Researcher: Which surface does the binder cover?

Modeller: A long helical face, mixing hydrophobic and charged side chains, on a rubrerythrin diiron-binding domain-containing protein from a Deltaproteobacteria bacterium. All structures and outcomes here come from computation, not measurement.

Researcher: The target sequence is MKSIFRKLAKKHASKIEAGSSELEALEMGIEFESAAIKYYEDHLKRAEKPLECKFVEHLVEEEREHRKILENLKYYYTDPEGWLMEKGRAGLDGA

The starting 83-residue minibinder is MKKDEKDEFDEEVKEFLKEKLEMYEKSAAKAEKEFDEIEDEAEEAEKKGDKEEVFRLEPQLIYFIQLMLLSVIFKFLVKRFFN

Here is the predicted structure of the unmutated complex.
Amino acid sequence: MKSIFRKLAKKHASKIEAGSSELEALEMGIEFESAAIKYYEDHLKRAEKPLECKFVEHLVEEEREHRKILENLKYYYTDPEGWLMEKGRAGLDGA
Amino acid sequence: MKKDEKDEFDEEVKEFLKEKLEMYEKSAAKAEKEFDEIEDEAEEAEKKGDKEEVFRLEPQLIYFIQLMLLSVIFKFLVKRFFN
Repeated sequence: MKSIFRKLAKKHASKIEAGSSELEALEMGIEFESAAIKYYEDHLKRAEKPLECKFVEHLVEEEREHRKILENLKYYYTDPEGWLMEKGRAGLDGA
Repeated sequence: MKKDEKDEFDEEVKEFLKEKLEMYEKSAAKAEKEFDEIEDEAEEAEKKGDKEEVFRLEPQLIYFIQLMLLSVIFKFLVKRFFN
């Protein structure tokens, strides 16, 4: 079985290994995380079992944390002086 | 903006990237064993037409794929930071 997510991840991994920039790699990661969050949120609309819903809600929270980490790293690579003035180390942890 | 402050934060970013790489690689390696089993279960459920079981298993498959991609990204960032 091949999902759209496996196909997207393979495409991005191949581009990164072929010599992407740091920003391109981060943008691909953010794209994947955003798509996964949307998938999980749509999944929750259809899920009926309470334990399944709780599990998927946890995955949404984890993916949002991953996306915030990637977004903060993207900020570091695009405007390091602004990053230093505004967020510093706390921004890397996704806080 | 002082140069010394930027250098200190750059070192913190390096350690953060290495920490995340180790975490994501470990999580991905652990999940890969489960992923093969879950993928087999999803294929069997699809052959039986058990769409509810396929639906239930998809979030876990996506989670592993996401961990794999994160490990690739952070491995790349660590390499570039030290070059």

F9A shrinks a first-helix side chain resting on target Trp83 and Leu84. What happens?

Modeller: It is predicted to stabilize the complex and becomes the template, the design that further edits build on. Alanine keeps both contacts, so the ring may be unnecessary bulk.

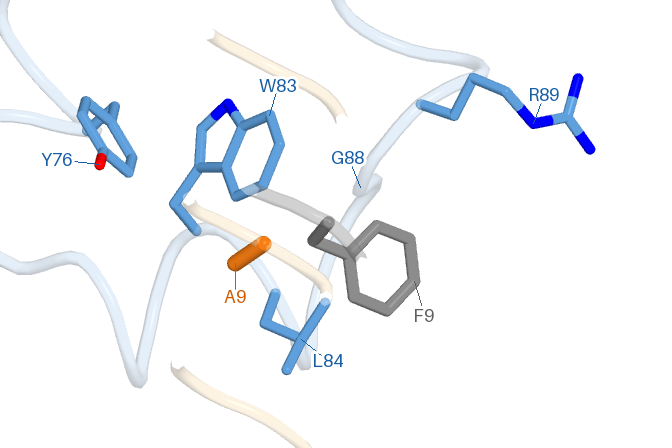
F9A beside target Trp83 and Leu84, with the old side chain gray, the new one orange and target residues blue. Dashes in these pictures mark polar contacts in a single prediction; the discussion ignores those that don't recur across predictions.

Researcher: And A9T, against those same residues?

Modeller: The prediction is essentially unchanged, so alanine stays. Threonine touches target Tyr76 and Trp83, apparently an even trade.

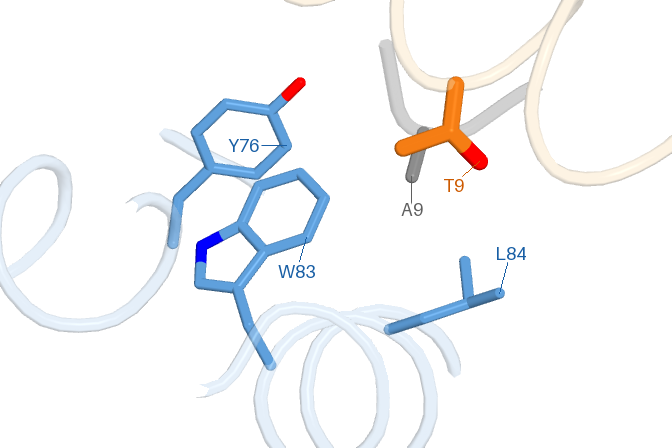
A9T near target Tyr76, Trp83 and Leu84.

Researcher: On the binder's second helix, Phe55 touches target His43, Glu58 hydrogen-bonds to target Tyr39, and Ile62 meets target Phe5, Tyr39 and Tyr40. What about F55H/E58W/I62W?

Modeller: That is computed to be unfavorable and is dropped. Both tryptophans find aromatic partners, but the Tyr39 hydrogen bond disappears and binder His55 reaches less surface. Either loss could contribute.

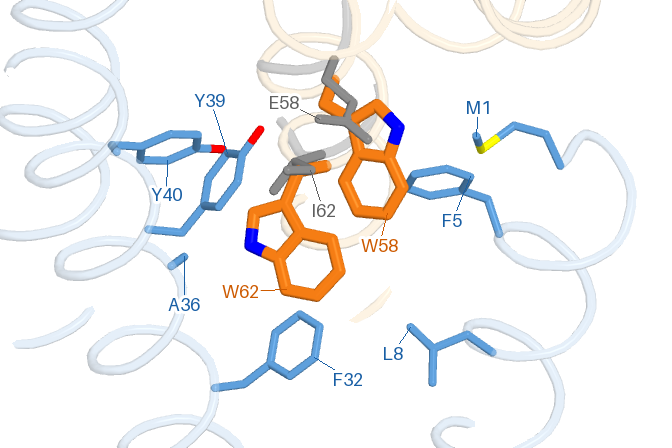
I62W and E58W near target Phe5, Tyr39 and Tyr40.

Researcher: P59G/I65D/Q66A? The proline lies on target Tyr40, His43 and Val56, the isoleucine on target Phe5, Arg6 and Phe32, and the glutamine hydrogen-bonds to target Glu33, Glu63 and His66.

Modeller: This is expected to be a stronger binder and becomes the template. Glycine keeps the backbone hydrogen bond to target Tyr40, aspartate sits by target Arg6, and alanine touches target Phe32. Complementary charge or reduced crowding might outweigh the lost hydrogen bonds, but no edit is isolated.

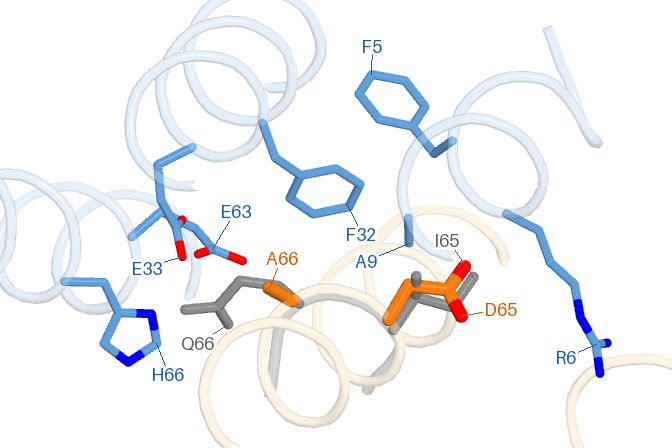
I65D and Q66A near target Arg6, Phe32 and Glu33.

Researcher: What of M23I, where the methionine has no consistent target contact?

Modeller: It is computed to be neutral, and the template stands. Isoleucine finds no partner either.

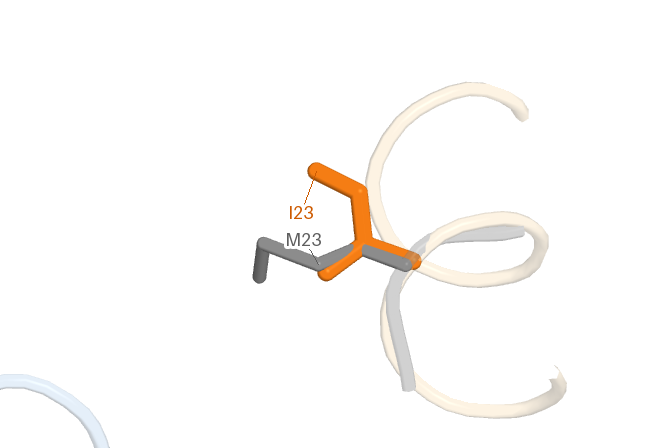
M23I, with no target residue close enough to draw.

Researcher: Y63W enlarges a ring lying against target Leu59, Glu62 and His66. Does that matter?

Modeller: Little change is expected, so tyrosine stays. Of those partners tryptophan keeps only Leu59, but the backbone hydrogen bond to target Tyr40 survives, which may suffice.

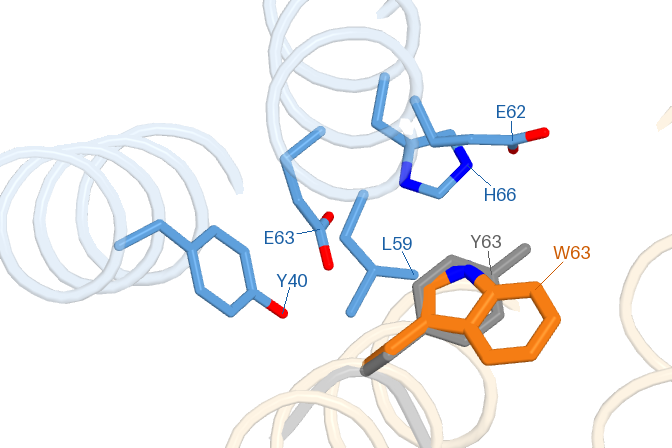
Y63W near target Tyr40, Leu59, Glu62 and His66.

Researcher: E52K/G59M/D65L? Binder Glu52 pairs with target Lys49 near the target's own Glu52, the glycine bonds to target Tyr40, and the aspartate touches target Arg6 and Ala9.

Modeller: Predicted stability stays level, and the template is kept. Lysine forms a salt bridge with target Glu52, while methionine and leucine add hydrophobic packing. The contacts don't explain why no gain follows.

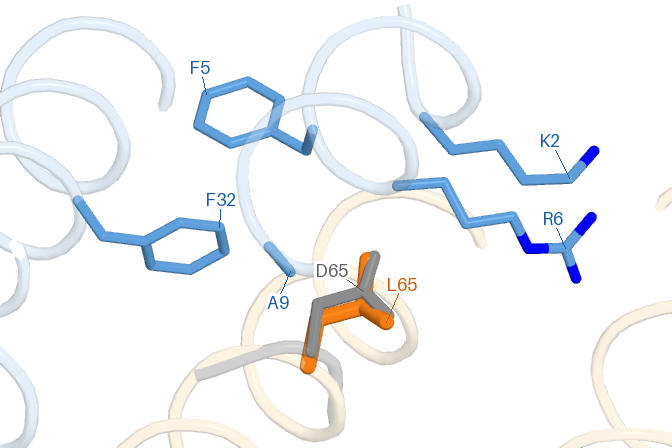
D65L near target Phe5, Arg6, Ala9 and Phe32.

Researcher: How does F81L fare, replacing a ring that rests on target Tyr76?

Modeller: It is expected neither to help nor to hurt, and is set aside. Leucine only grazes target Tyr77, suggesting the original contact contributes little.

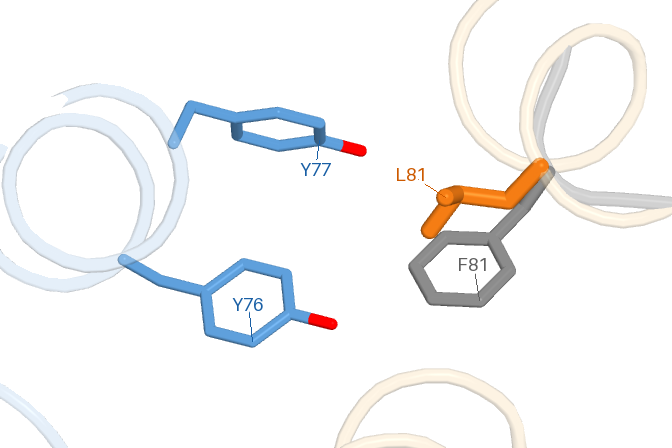
F81L beside target Tyr76 and Tyr77.

Researcher: And K20G, removing a lysine that just brushes target Ile69?

Modeller: The computed result is similar, so lysine remains. Glycine makes no lasting contact, but there was probably little to lose.

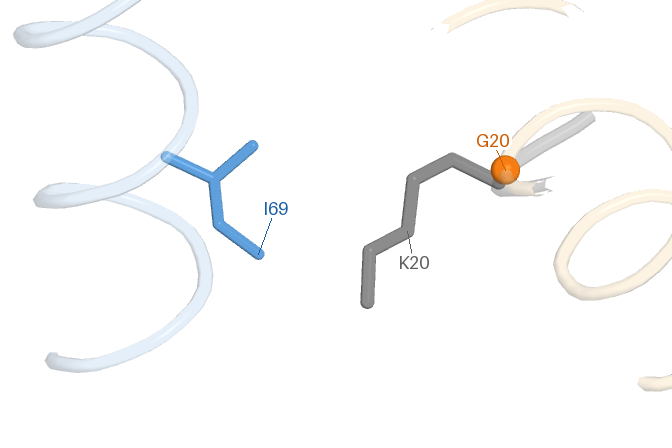
K20G near target Ile69.

Researcher: E39D shortens a side chain that hardly reaches target Arg6. Any effect?

Modeller: None of note is predicted, and the template holds. Aspartate loses that contact, which seems dispensable.

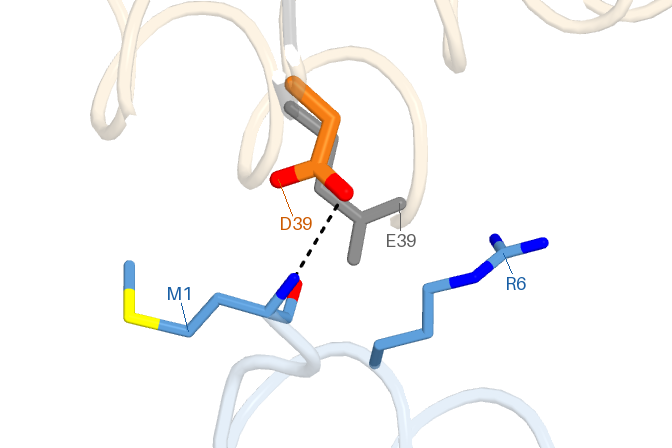
E39D near target Met1 and Arg6.

Researcher: What about F74Y, on a ring set against target Leu70 and Leu73?

Modeller: An equally strong binder is expected, so phenylalanine stays. Tyrosine keeps both contacts, and its hydroxyl apparently adds nothing.

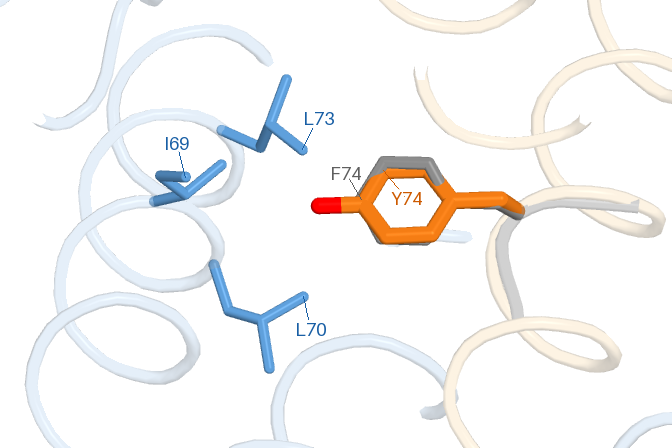
F74Y beside target Ile69, Leu70 and Leu73.

Researcher: F16L/L69F/L77D? Binder Phe16 touches target Ile69 and Leu73, binder Leu69 meets target His12, Ala13 and Phe32, and binder Leu77 meets target Glu22 and Tyr77.

Modeller: This trial is predicted to destabilize the complex greatly and is discarded. The binder cannot be placed reliably, so its new contacts are unknown. The added ring might clash, or the aspartate might repel target Glu22, but the edits cannot be separated.

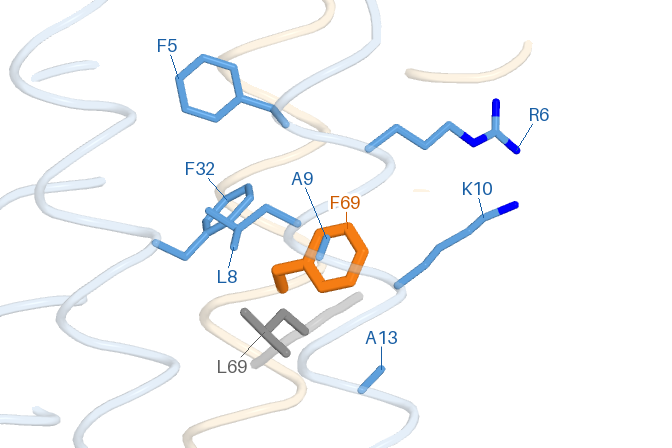
L69F, with the variant laid onto the earlier design's pose, near target Ala9, Ala13 and Phe32.

Researcher: And E52P/R56N/A66L, where the old residues touch target Lys49, Phe55 and Phe32, respectively?

Modeller: Together they are expected to hurt, so the template stays. Proline gives up the salt bridge to target Lys49, and leucine reaches target Glu33 and Glu63. Hydrophobic bulk against those acids is one plausible cost.

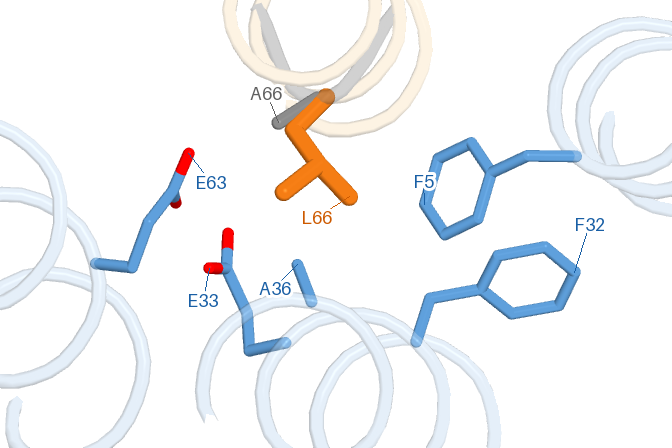
A66L near target Phe32, Glu33 and Glu63.

Researcher: L70N makes a binder position polar where leucine lies against target His66 and Leu70. What follows?

Modeller: A weaker binder is expected, and leucine is retained. Asparagine hydrogen-bonds to target Glu63 and His66 but leaves target Leu70. Those bonds probably fail to repay the lost packing and the cost of shedding water.

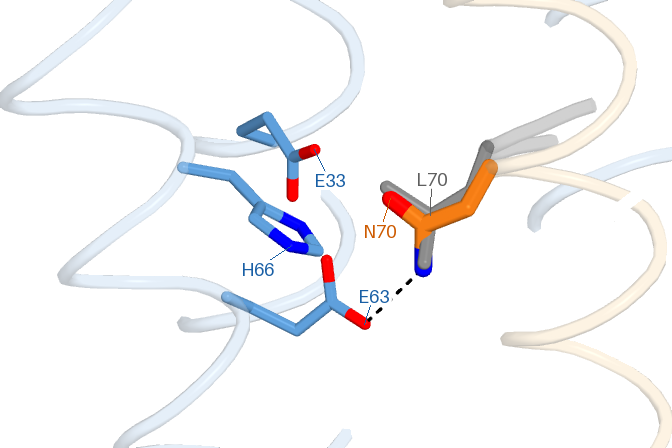
L70N, with the old binder laid onto the new pose, near target Glu33, Glu63 and His66.

Researcher: E5M/F35Y/Q60L? The glutamate skims target Leu84, the phenylalanine rests on target Arg6, and the glutamine lightly touches target Phe55 and Leu59.

Modeller: The combination is computed to be favorable and becomes the template. Methionine lies against target Glu81 and Met85, tyrosine stays on target Arg6, and leucine settles on target Phe55. Turning marginal polar contacts into nonpolar packing may explain it, though the credit is shared.

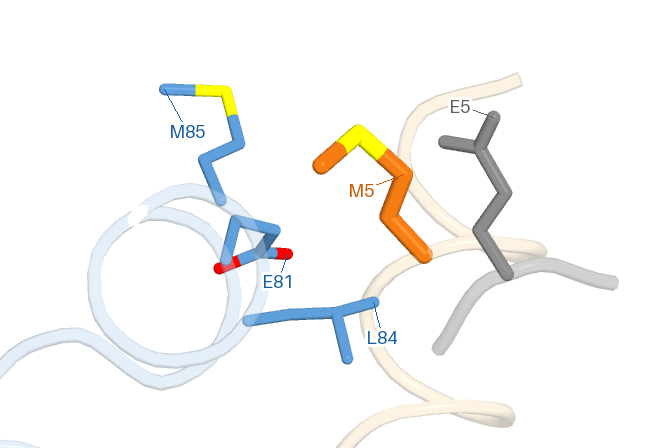
E5M near target Glu81, Leu84 and Met85.

Researcher: What about I62M/D65I/L70H? The isoleucine sits among target Phe5, Ala36, Tyr39 and Tyr40, the aspartate now forms a salt bridge with target Arg6, and the leucine meets target His66 and Leu70.

Modeller: It is predicted to destabilize the complex and is not kept. Methionine loses target Ala36, the salt bridge disappears, and histidine hydrogen-bonds to target Glu33. Polarity at binder position 70 may again be costly, though the other edits could matter too.

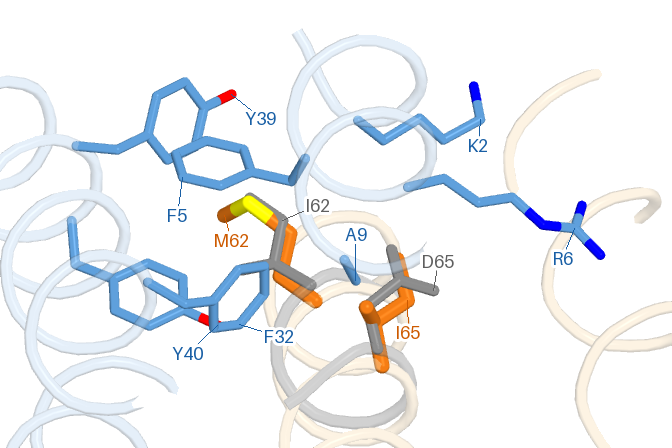
I62M and D65I near target Phe5, Arg6, Phe32 and Tyr40.

Researcher: And L17Y/F55S/M68Q? The leucine touches target Leu73, the phenylalanine covers target His43, Leu44 and Val56, and the methionine meets target Ala9 and Lys10.

Modeller: These edits are expected to hurt, leaving the template unchanged. Tyrosine gains a hydrogen bond to target Tyr77, but serine keeps only target His43 and glutamine has no stable partner. Lost hydrophobic packing is a likely cause.

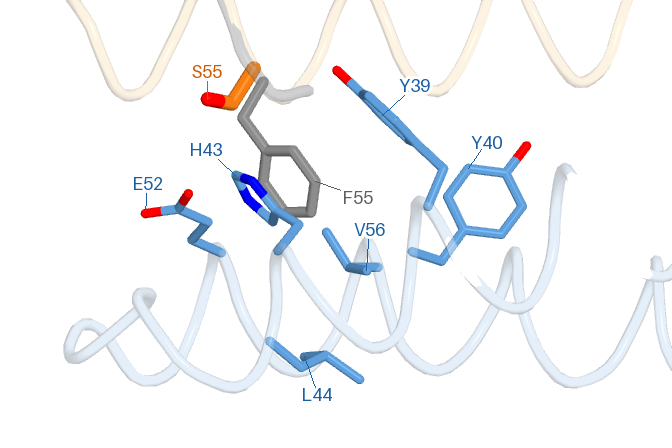
F55S near target His43, Leu44 and Val56.

Researcher: Which design comes out best overall?

Modeller: The one carrying E5M/F9A/F35Y/P59G/Q60L/I65D/Q66A. It is expected to be a far stronger binder than the start, and its interface is predicted with confidence.

Its sequence is MKKDMKDEADEEVKEFLKEKLEMYEKSAAKAEKEYDEIEDEAEEAEKKGDKEEVFRLEGLLIYFDALMLLSVIFKFLVKRFFN

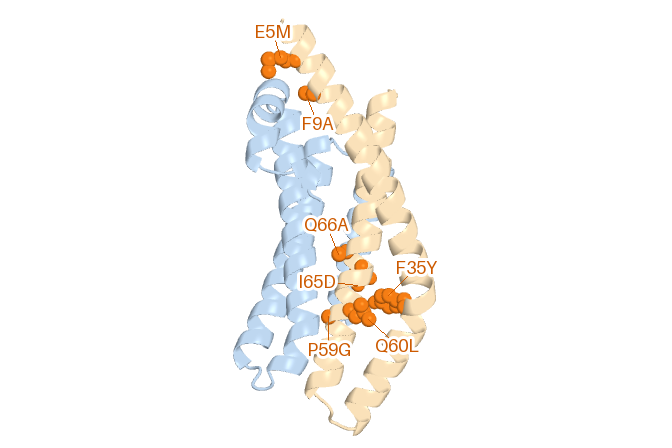
The final complex, with the target pale blue, the binder pale orange and side chains that differ from the start as orange spheres.

Researcher: So what does this target want from a binder?

Modeller: The predictions favor hydrophobic packing along the binder's second helix, through Phe55, Leu60, Ile62, Met68, Leu69, Leu70 and Leu77, supported by Met5, Phe16 and Leu17 on the first. They also favor a small residue at binder position 9, facing target Trp83 and Leu84. Single edits support that choice and Leu70; the other preferences rest on contacts and combined edits.

Alanine seems to suit binder position 66. Binder Asp65 complements target Arg6, although leucine there is tolerated in one combination, and binder positions 63 and 74 accept another aromatic ring.

The predictions discourage a polar residue at binder position 70 and, less certainly, added bulk at 58, 62, 66 or 69, a polar residue at 55, or an acid at 77. Extra hydrogen bonds or contacts alone do not guarantee a better predicted complex.